# Antibody Fv replacements against a bacterial acyl carrier protein

Target, acyl carrier protein: MEQKIINILSEIKEDETLKNSLSSDSKIIDKVGLDSLQMINFILMVEEAFNIEIDYEEFDFDYLESINSFCNFLKAI

Starting Fv, with heavy (H:) and light (L:) chains each numbered sequentially: VH: EVQLVESGGGLVQPGGSLRLSCAASGFYFPWMLVTWVRQAPGKGLEWIGYIDMFGPGTYYASWAKSRSTISRDTSKNTVYLQMGSLRAEDMAVYYCARIDFLNPDGQDAWGQGTTVTVSS VL: AIRMTQSPSSFSASTGDRVTITCQASESYKLMESWYQQKPGKAPKLLIYYAKSLKSGVPSRFSGSGSGTDFTLTISSLQPEDFATYYCAQENVYPPYYLVFGGGTKVEIK

Structure prediction before any mutation:
């Protein structure tokens, strides 16, 4: 799960070095930095990659605290 | 509940510039894109660009990039469009709009438009 | 550059008619396709998003269909308030980011 998320972030940022620099504890918002279009793209790519539906009305930025935090959120779906 | 109001239209000379404002209220964090669209008299809708109200992103149509700047003042919840080297083809009603790709039903809004007339 | 070809550019119709407007994108993406209605002197209003989803408050006589590059707006029984210009639009949330409108379809009273 975590590696797929790292790969998606690398693709969105167009930065292959993220595959080597990101880990489970990496803070998505602070370290990666996504603007609104990139965030929308990220959410849509995650839904496709894991075949899930994220409830956008209940989505909270706290879920993006770290890659690990986001994985825990996804597992609860 | 998002409301958008454009201002700053009026008569300009060829070769001049425009600076339009889009005042917004009822914003919903975290997804905030504001777009500029124009419509020349009797013509269709033409996209100019987006700005992210809370992030660094700005995005332009290829025809607009060389002479347009979209900017914001977050303390005033206001987006600006500046365009230079104006020509007759830039005569249009200019709209700002908010489009929410993840919740289009609840958050989309268009302003009433502001008219720019280019005398020749 | 992405282009939206909208057909027809205009036509005359009567109240009660079934109206069909088509839009063809030059490329197929993971995109938001939408339909807008515009009346003279007014801003555009969203009718359909995600190709098929009806915006709240839009009458059920409006419907959208299609996928890939081919999209259709249908009005099952035209009403007097439906005489307007209709635009399809396509947005890409993946690089390169863009918004493109079709050329518009003016629906006029016969």
């Amino acid at each position: 799960m975590e590696q797929k998320i790292i790969n998606i972030l690398s693709e969105i940022k167009e930065d292959e070095t993220l595959k080597n620099s990101l880990s489970s504890d990496s803070k998505i918002i602070d370290k990666v930095g996504l603007d609104s279009l990139q965030m929308i793209n990220f959410i849509l790519m995650v839904e496709e990659a894991f075949n899930i539906e994220i409830d956008y009305e209940e989505f909270d930025f706290d879920y993006l605290e770290s890659i690990n935090s986001f994985c825990n959120f996804l597992k609860a779906i | 509940e998002v409301q958008l109001v454009e201002s700053g239209g009026g008569l300009v000379q060829p070769g001049g510039s425009l600076r339009l404002s889009c005042a917004a209220s009822g914003f919903y964090f975290p997804w905030m894109l504001v777009t500029w669209v124009r419509q020349a008299p009797g013509k269709g809708l033409e996209w100019i660009g987006y700005i992210d109200m809370f992030g660094p992103g700005t995005y332009y149509a290829s025809w607009a990039k060389s002479r347009s700047t979209i900017s914001r003042d977050t303390s005033k919840n206001t987006v600006y469009l500046q365009m230079g080297s104006l020509r007759a083809e830039d005569m249009a009603v200019y709209y700002c709009a908010r489009i929410d790709f993840l919740n289009p039903d609840g958050q989309d809004a268009w302003g009433q438009g502001t008219t720019v007339t280019v005398s020749s | 550059a992405i282009r939206m070809t909208q057909s027809p550019s205009s036509f005359s119709a009567s109240t009660g008619d079934r109206v069909t407007i088509t839009c063809q994108a030059s490329e197929s993406y993971k995109l938001m396709e939408s339909w807008y209605q515009q009346k003279p002197g007014k801003a555009p209003k969203l009718l359909i998003y995600y190709a098929k989803s009806l915006k709240s408050g839009v009458p059920s006589r409006f419907s959208g269909s299609g996928s890939g590059t081919d999209f259709t707006l249908t009005i099952s029984s035209l009403q007097p308030e439906d005489f307007a210009t209709y635009y399809c639009a396509q947005e890409n949330v993946y690089p390169p980011y863009y918004l493109v409108f079709g050329g518009g379809t003016k629906v006029e009273i016969k």

All structures and binding changes here are a computer model's predictions, not measurements.

## Round 1: H:L33S, H:L102V

The starting design is the first template, and its uncertain placement leaves H:Leu33 (CDR-H1) and H:Leu102 (CDR-H3) without assignable contacts. With serine and valine there, predicted binding is reduced. The pose stays unresolved, so contacts offer no explanation.

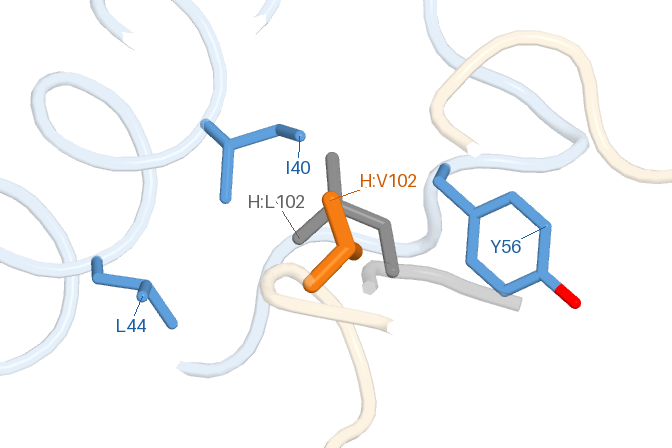
H:L102V near target Ile40, Leu44 and Tyr56, with the old side chain gray, the new one orange and target residues blue. The close-ups each come from a single predicted structure, whose polar contacts are dashed; some don't hold up in repeat predictions, and the text doesn't count them.

## Round 2: H:W31F, H:L102F

H:Trp31 in CDR-H1 and H:Leu102, neither with known partners, both become phenylalanine. The pair scores above the template and takes its place.

A defined pose emerges. H:Phe31 rests against target Ser36, Met39 and Phe61, and its backbone hydrogen-bonds to Ser36. H:Phe102 nestles among target Met39, Ile40, Ile43, Tyr56, Phe59 and Phe61. This hydrophobic patch plausibly suits a flat, nonpolar ring, though the replacements share the credit.

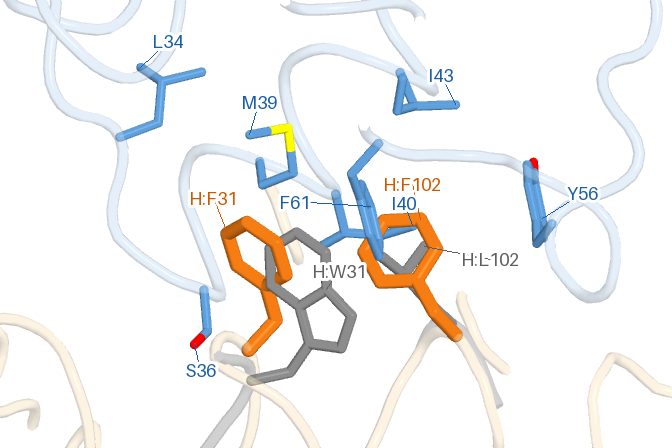
H:L102F and H:W31F by target Ser36, Met39, Ile40 and Phe61, with the old binder overlaid on the new pose.

## Round 3: H:F102L, H:D105M

H:Phe102, in that patch, returns to leucine, while H:Asp105, which grazes target Glu57, becomes methionine. The variant scores far below the template and cannot be placed reliably. Leucine may cover the patch less fully, but the methionine could also contribute.

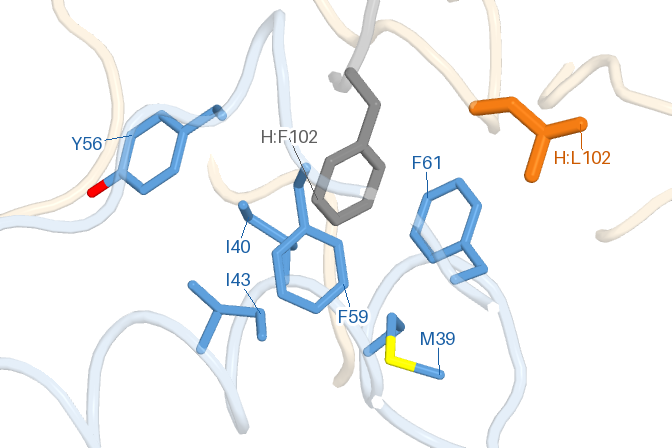
H:F102L overlaid on the template's pose, among target Met39, Ile43, Tyr56 and Phe61.

## Round 4: H:M53L, L:Y97F

H:Met53 in CDR-H2 has no consistent partner, whereas L:Tyr97 in CDR-L3 lies against target Leu37 and hydrogen-bonds to Asn41. Predicted binding is sharply reduced, and the pose becomes uncertain. Phenylalanine lacks the hydroxyl that presumably bonds to Asn41, although H:Met53 might matter indirectly by shaping its loop.

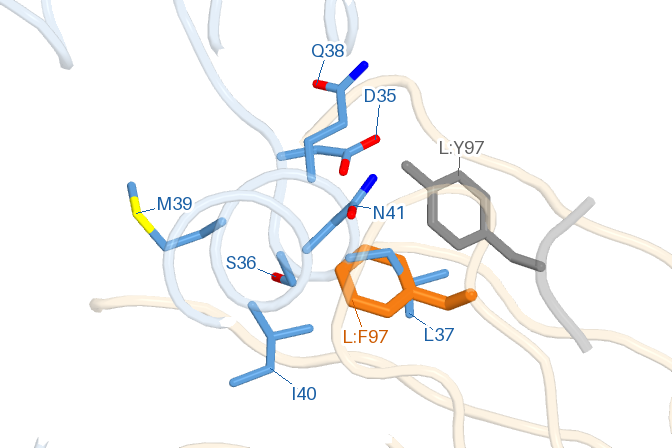
L:Y97F overlaid on the template's pose, near target Leu37 and Asn41.

## Round 5: H:F102Y, H:D105G, L:K30S, L:Y97F

These replacements alter H:Phe102 in the patch, H:Asp105 beside target Glu57, L:Tyr97 at Leu37 and Asn41, and L:Lys30 (CDR-L1), which forms a salt bridge with target Glu47. The set is predicted to be very damaging, leaving no dependable pose. Possible costs include a hydroxyl buried among nonpolar groups and the loss of polar links to Glu47 and Asn41.

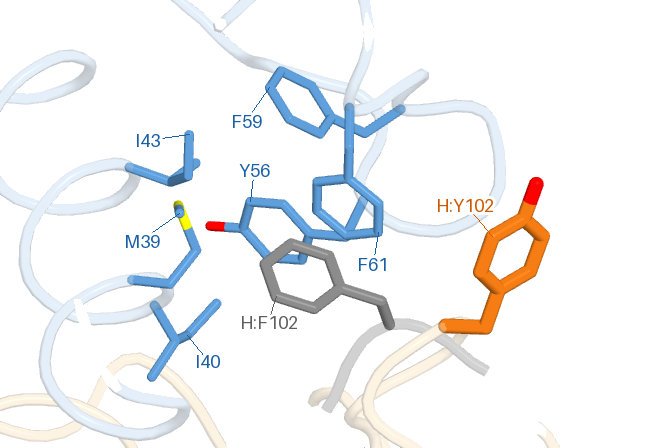
H:F102Y overlaid on the template's pose, among target Met39, Ile43, Phe59 and Phe61.

## Round 6: H:L33W, H:Y59M, L:Y50M, L:V93I

H:Leu33 touches target Ser36 and Leu37, and H:Tyr59 meets Leu37 while hydrogen-bonding to Asp35. L:Tyr50 leans on target Tyr56 and Glu57. L:Val93 contacts Ile40 and Leu44, with a backbone bond to Asn41.

This combination falls far below the template, with no settled placement. Tryptophan may crowd the start of the target helix, and methionine cannot reproduce a tyrosine's hydroxyl bond.

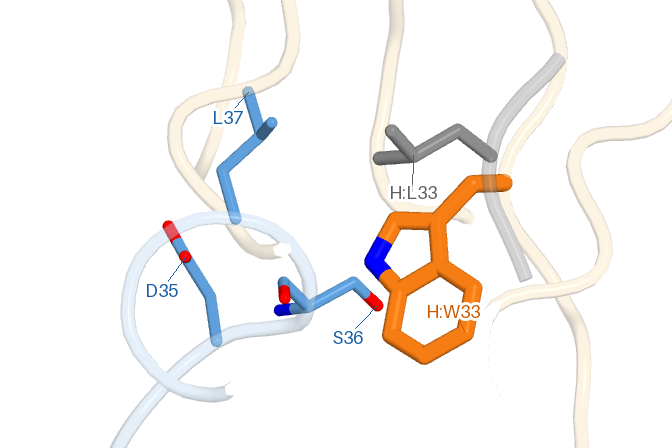
H:L33W overlaid on the template's pose, beside target Asp35, Ser36 and Leu37.

## Round 7: L:M32F, L:Y94D

L:Met32 sits against target Tyr56, and L:Tyr94 against Asn41 and Met45. Predicted binding is greatly reduced, and the model loses the pose. Aspartate gives up a broad ring and brings negative charge to an acidic protein, a likely penalty that cannot be separated from the effect of L:Phe32.

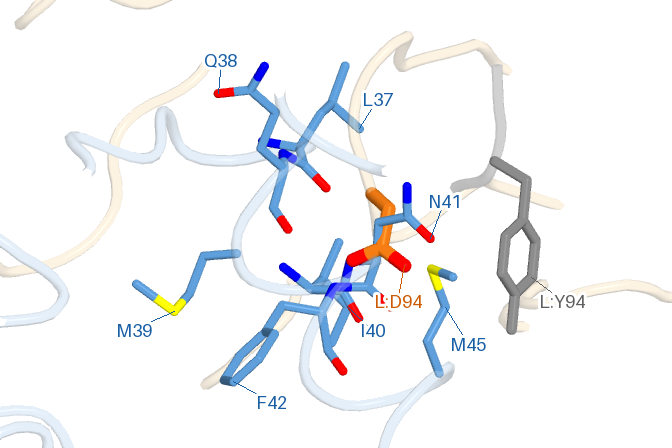
L:Y94D overlaid on the template's pose, near target Asn41 and Met45.

## Round 8: H:F31W, H:L33A, H:N103G, L:Y97F

H:Phe31 contacts target Ser36, Met39 and Phe61, while H:Leu33 and L:Tyr97 both touch Leu37, the latter also bonding to Asn41. H:Asn103 has no regular partner. The variant scores far below the template and lacks a trustworthy pose. Thinner packing around Leu37 and the missing hydroxyl are plausible causes, but none is isolated.

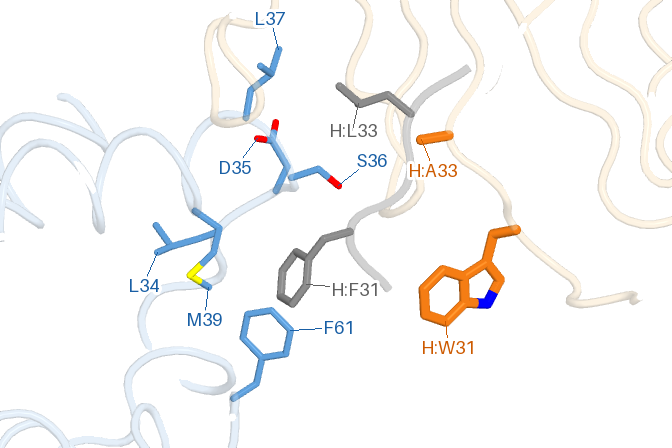
H:F31W and H:L33A overlaid on the template's pose, near target Ser36, Leu37, Met39 and Phe61.

## Round 9: H:D105Y, L:Y94R

H:Asp105 only skims target Glu57, while L:Tyr94 covers Asn41 and Met45. The pair is predicted to be damaging, and its placement is unclear. Both charges have now fared poorly at L:94, hinting that the ring matters, though each came with another replacement.

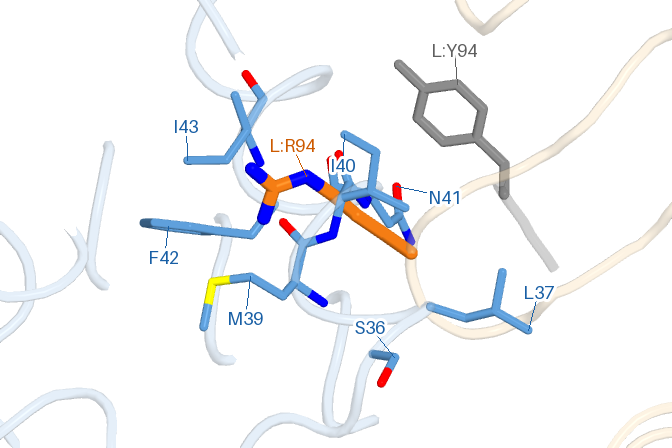
L:Y94R overlaid on the template's pose, near target Leu37, Ile40 and Asn41.

## Round 10: H:F31W, H:Y50W, L:M32L, L:L99E

H:Phe31 lies on target Ser36, Met39 and Phe61, H:Tyr50 on Leu37, and L:Met32 on Tyr56. L:Leu99 makes no lasting contact. Predicted binding is improved, and this becomes the template.

H:Trp31 retains that packing and extends to target Ile29 and Asp35, though the backbone bond to Ser36 drops out. H:Trp50 still meets Leu37, which L:Val93 now reaches too. L:Leu32 just brushes Ile40, and L:Glu99 has no steady partner. Broader aromatic coverage may explain the gain, and tryptophan at H:31 seems unlikely to have been round 8's main problem.

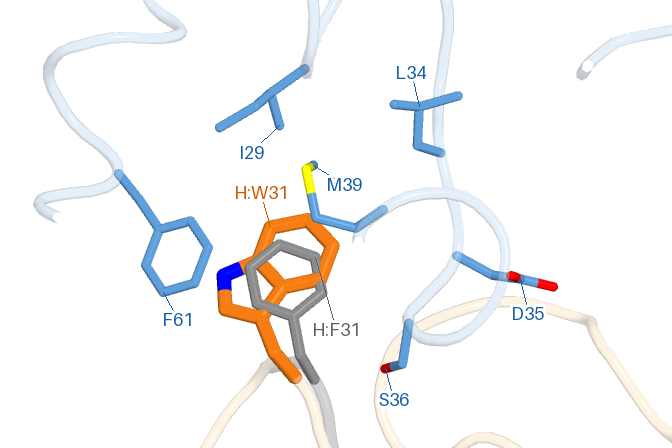
H:F31W with target Ile29, Asp35, Ser36, Met39 and Phe61.

## Round 11: H:L33A, H:F102W

H:Leu33, on target Ser36 and Leu37, shrinks, while H:Phe102 grows within the hydrophobic patch. The result scores far below the template, without a credible pose. Tryptophan may be too bulky here, or alanine may leave a gap beside Leu37.

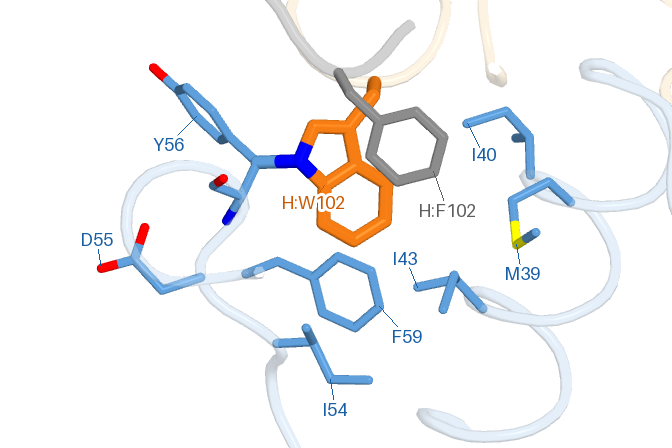
H:F102W near target Met39, Ile43, Tyr56 and Phe59.

## Round 12: H:M32L, H:D52M, H:F102R, L:Y49F

H:Met32 bonds through its backbone to target Ser36. H:Asp52 lies against Asp35 and Ser36, hydrogen-bonding to the serine's side chain and backbone despite the nearby like charge. H:Phe102 occupies the patch, and framework residue L:Tyr49 touches and hydrogen-bonds to target Glu57.

Predicted binding is heavily reduced, with no clear pose. Putting a charge in the patch while removing hydrogen-bonding groups probably outweighs any relief of repulsion from Asp35.

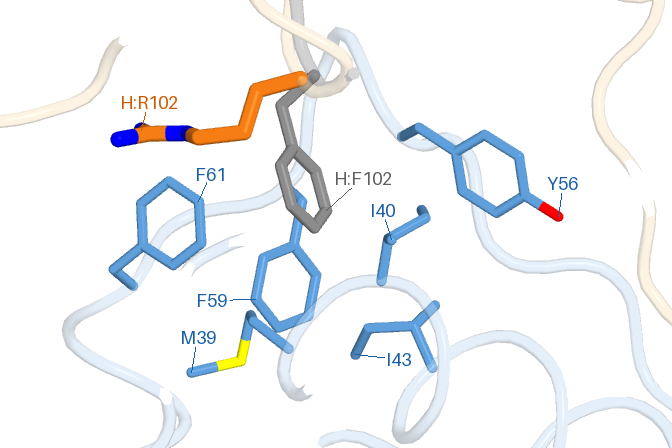
H:F102R overlaid on the template's pose, among target Met39, Ile40, Ile43 and Phe61.

## Round 13: H:G55N, L:K30Y

H:Gly55 in CDR-H2 hardly reaches target Asp35, and L:Lys30 pairs with Glu47. Together the replacements are predicted to be advantageous, and both enter the template.

H:Asn55 rests on target Asp35 and hydrogen-bonds to the Leu34 backbone. L:Tyr30 trades the salt bridge for packing along target Leu44, Met45 and Glu48, plus a hydrogen bond to Glu48. L:Tyr94 gains a bond to Glu11 but leaves Leu44, and L:Val93 loses Leu37. Tyrosine probably suits this helix face because its ring covers nonpolar residues while its hydroxyl can reach an acid, though H:Asn55 may contribute as well.

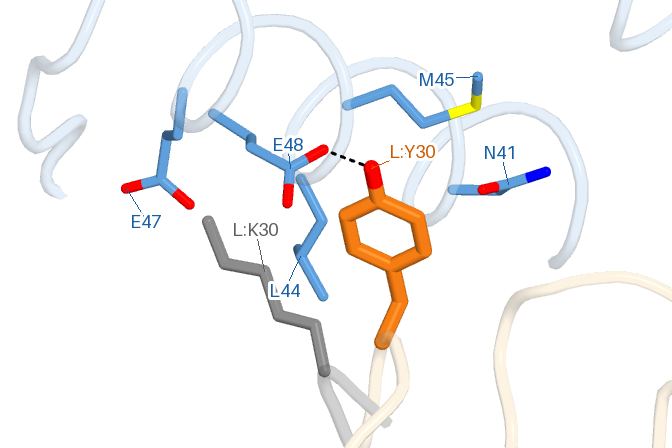
L:K30Y beside target Leu44, Met45, Glu47 and Glu48.

## Round 14: H:M32A, H:N55G, L:Y30R, L:Y97F

H:Met32 now only grazes target Ser36. H:Asn55 engages Leu34 and Asp35, L:Tyr30 spans Leu44, Met45 and Glu48, and L:Tyr97 holds Leu37 and Asn41. The variant scores far below the template and has no firm placement. Arginine's attraction to the nearby glutamates apparently cannot offset the combined loss of packing and hydrogen bonds.

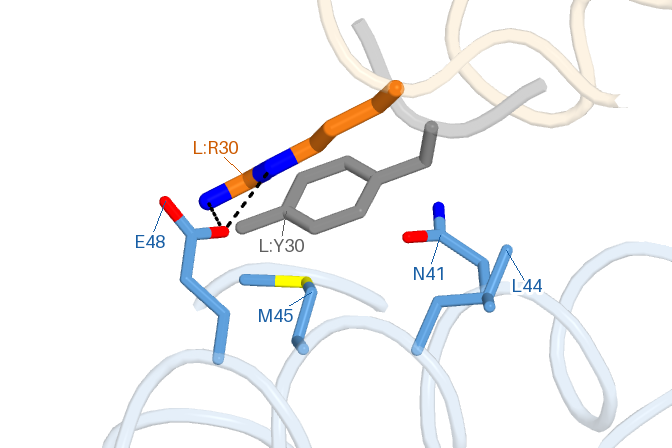
L:Y30R near target Leu44, Met45 and Glu48.

## Round 15: H:M32A, H:G57H

H:Met32 and H:Gly57 make only glancing contact with target Ser36 and Asp35, respectively. With alanine and histidine, predicted binding is reduced.

Yet H:Ala32 forms a backbone bond to Ser36, and H:His57 touches and hydrogen-bonds to Asp35. H:Asp52 adds packing on both target residues, and H:Phe54 reaches Ile29. These contacts do not explain the decline, which might reflect loop strain or lost internal support.

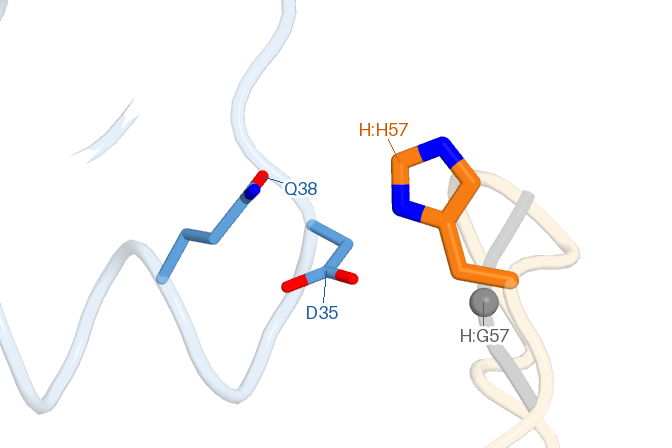
H:G57H beside target Asp35 and Gln38.

## Round 16: H:L33A, H:G57S, L:Y30R, L:Y97P

H:Leu33 contacts target Ser36 and Leu37, and H:Gly57 skims Asp35. L:Tyr30 lies along Leu44, Met45 and Glu48, and L:Tyr97 meets Leu37 and Asn41. The set is predicted to be severely damaging, and the pose is unresolved. Alanine and proline likely leave Leu37 poorly covered, and proline may also distort CDR-L3.

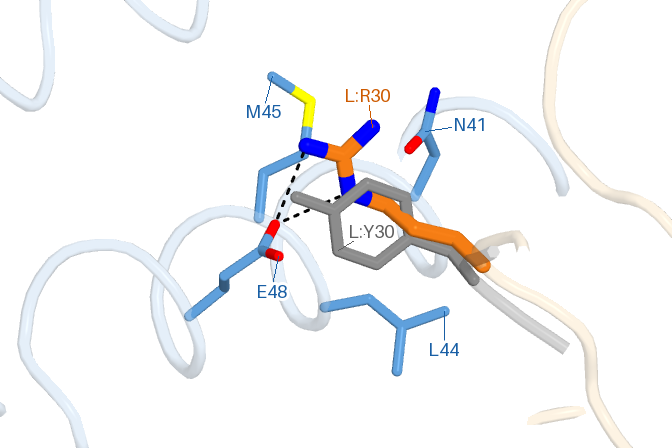
L:Y30R with target Asn41, Leu44, Met45 and Glu48.

## Round 17: H:L33Y, H:F101Y, H:F102H, L:Y49F

H:Leu33 touches target Ser36 and Leu37, H:Phe101 sits on Leu37 and Ile40, H:Phe102 fills the patch, and L:Tyr49 bonds to Glu57. The variant scores far below the template, with an uncertain pose. The likely mismatch is polarity added at largely nonpolar contacts and removed beside an acid.

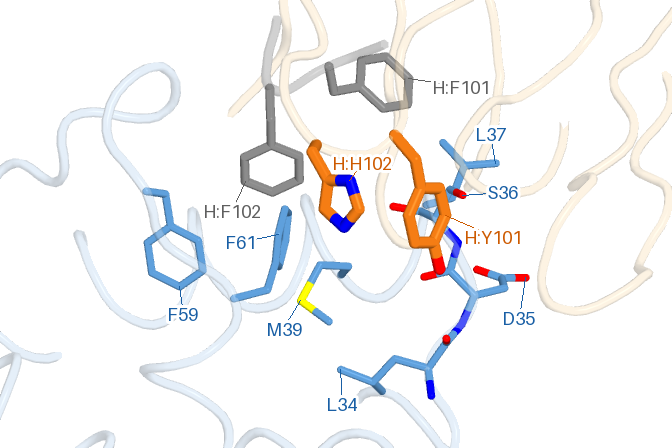
H:F102H and H:F101Y overlaid on the template's pose, near target Leu37, Met39, Phe59 and Phe61.

## The final design and what the target wants

The round 13 template is the best overall, scoring far above the start with a moderately confident predicted interface. It carries H:Y50W, H:G55N, H:L102F, L:K30Y, L:M32L and L:L99E.

Final sequence: VH: EVQLVESGGGLVQPGGSLRLSCAASGFYFPWMLVTWVRQAPGKGLEWIGWIDMFNPGTYYASWAKSRSTISRDTSKNTVYLQMGSLRAEDMAVYYCARIDFFNPDGQDAWGQGTTVTVSS VL: AIRMTQSPSSFSASTGDRVTITCQASESYYLLESWYQQKPGKAPKLLIYYAKSLKSGVPSRFSGSGSGTDFTLTISSLQPEDFATYYCAQENVYPPYYEVFGGGTKVEIK

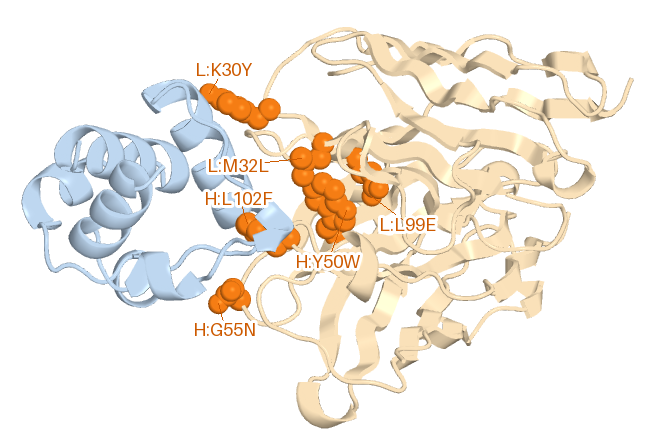
The final complex, with the target pale blue, the binder pale orange and side chains that differ from the start as orange spheres.

The predictions favor a hydrophobic center, with the caveat that no replacement was tested alone. H:Phe102 fits the patch around target Met39, Ile43 and Phe61, and every variant replacing it scores far lower. H:Trp31 extends the coverage toward Ile29 and, in the final model, again bonds through its backbone to Ser36. Target Leu37 is best surrounded by a medium aliphatic side chain, H:Leu33, and the rings of H:Trp50, H:Tyr59, H:Phe101 and L:Tyr97. L:Val93 adds a small nonpolar contact with Ile40.

Around that center, they favor hydrogen-bonding groups. H:Asp52 and H:Asn55 engage the target from Leu34 to Ser36. Tyrosines link L:97 to target Asn41, L:30 to Glu48, L:49 to Glu57, L:94 to Glu11 and H:59 to Asp35, while L:Tyr50 covers Tyr56.

The models argue against changing the size or polarity of H:Phe102, resizing H:Leu33, removing the hydroxyls of L:Tyr97 or L:Tyr49, and swapping interface tyrosines for arginine simply because the target is acidic.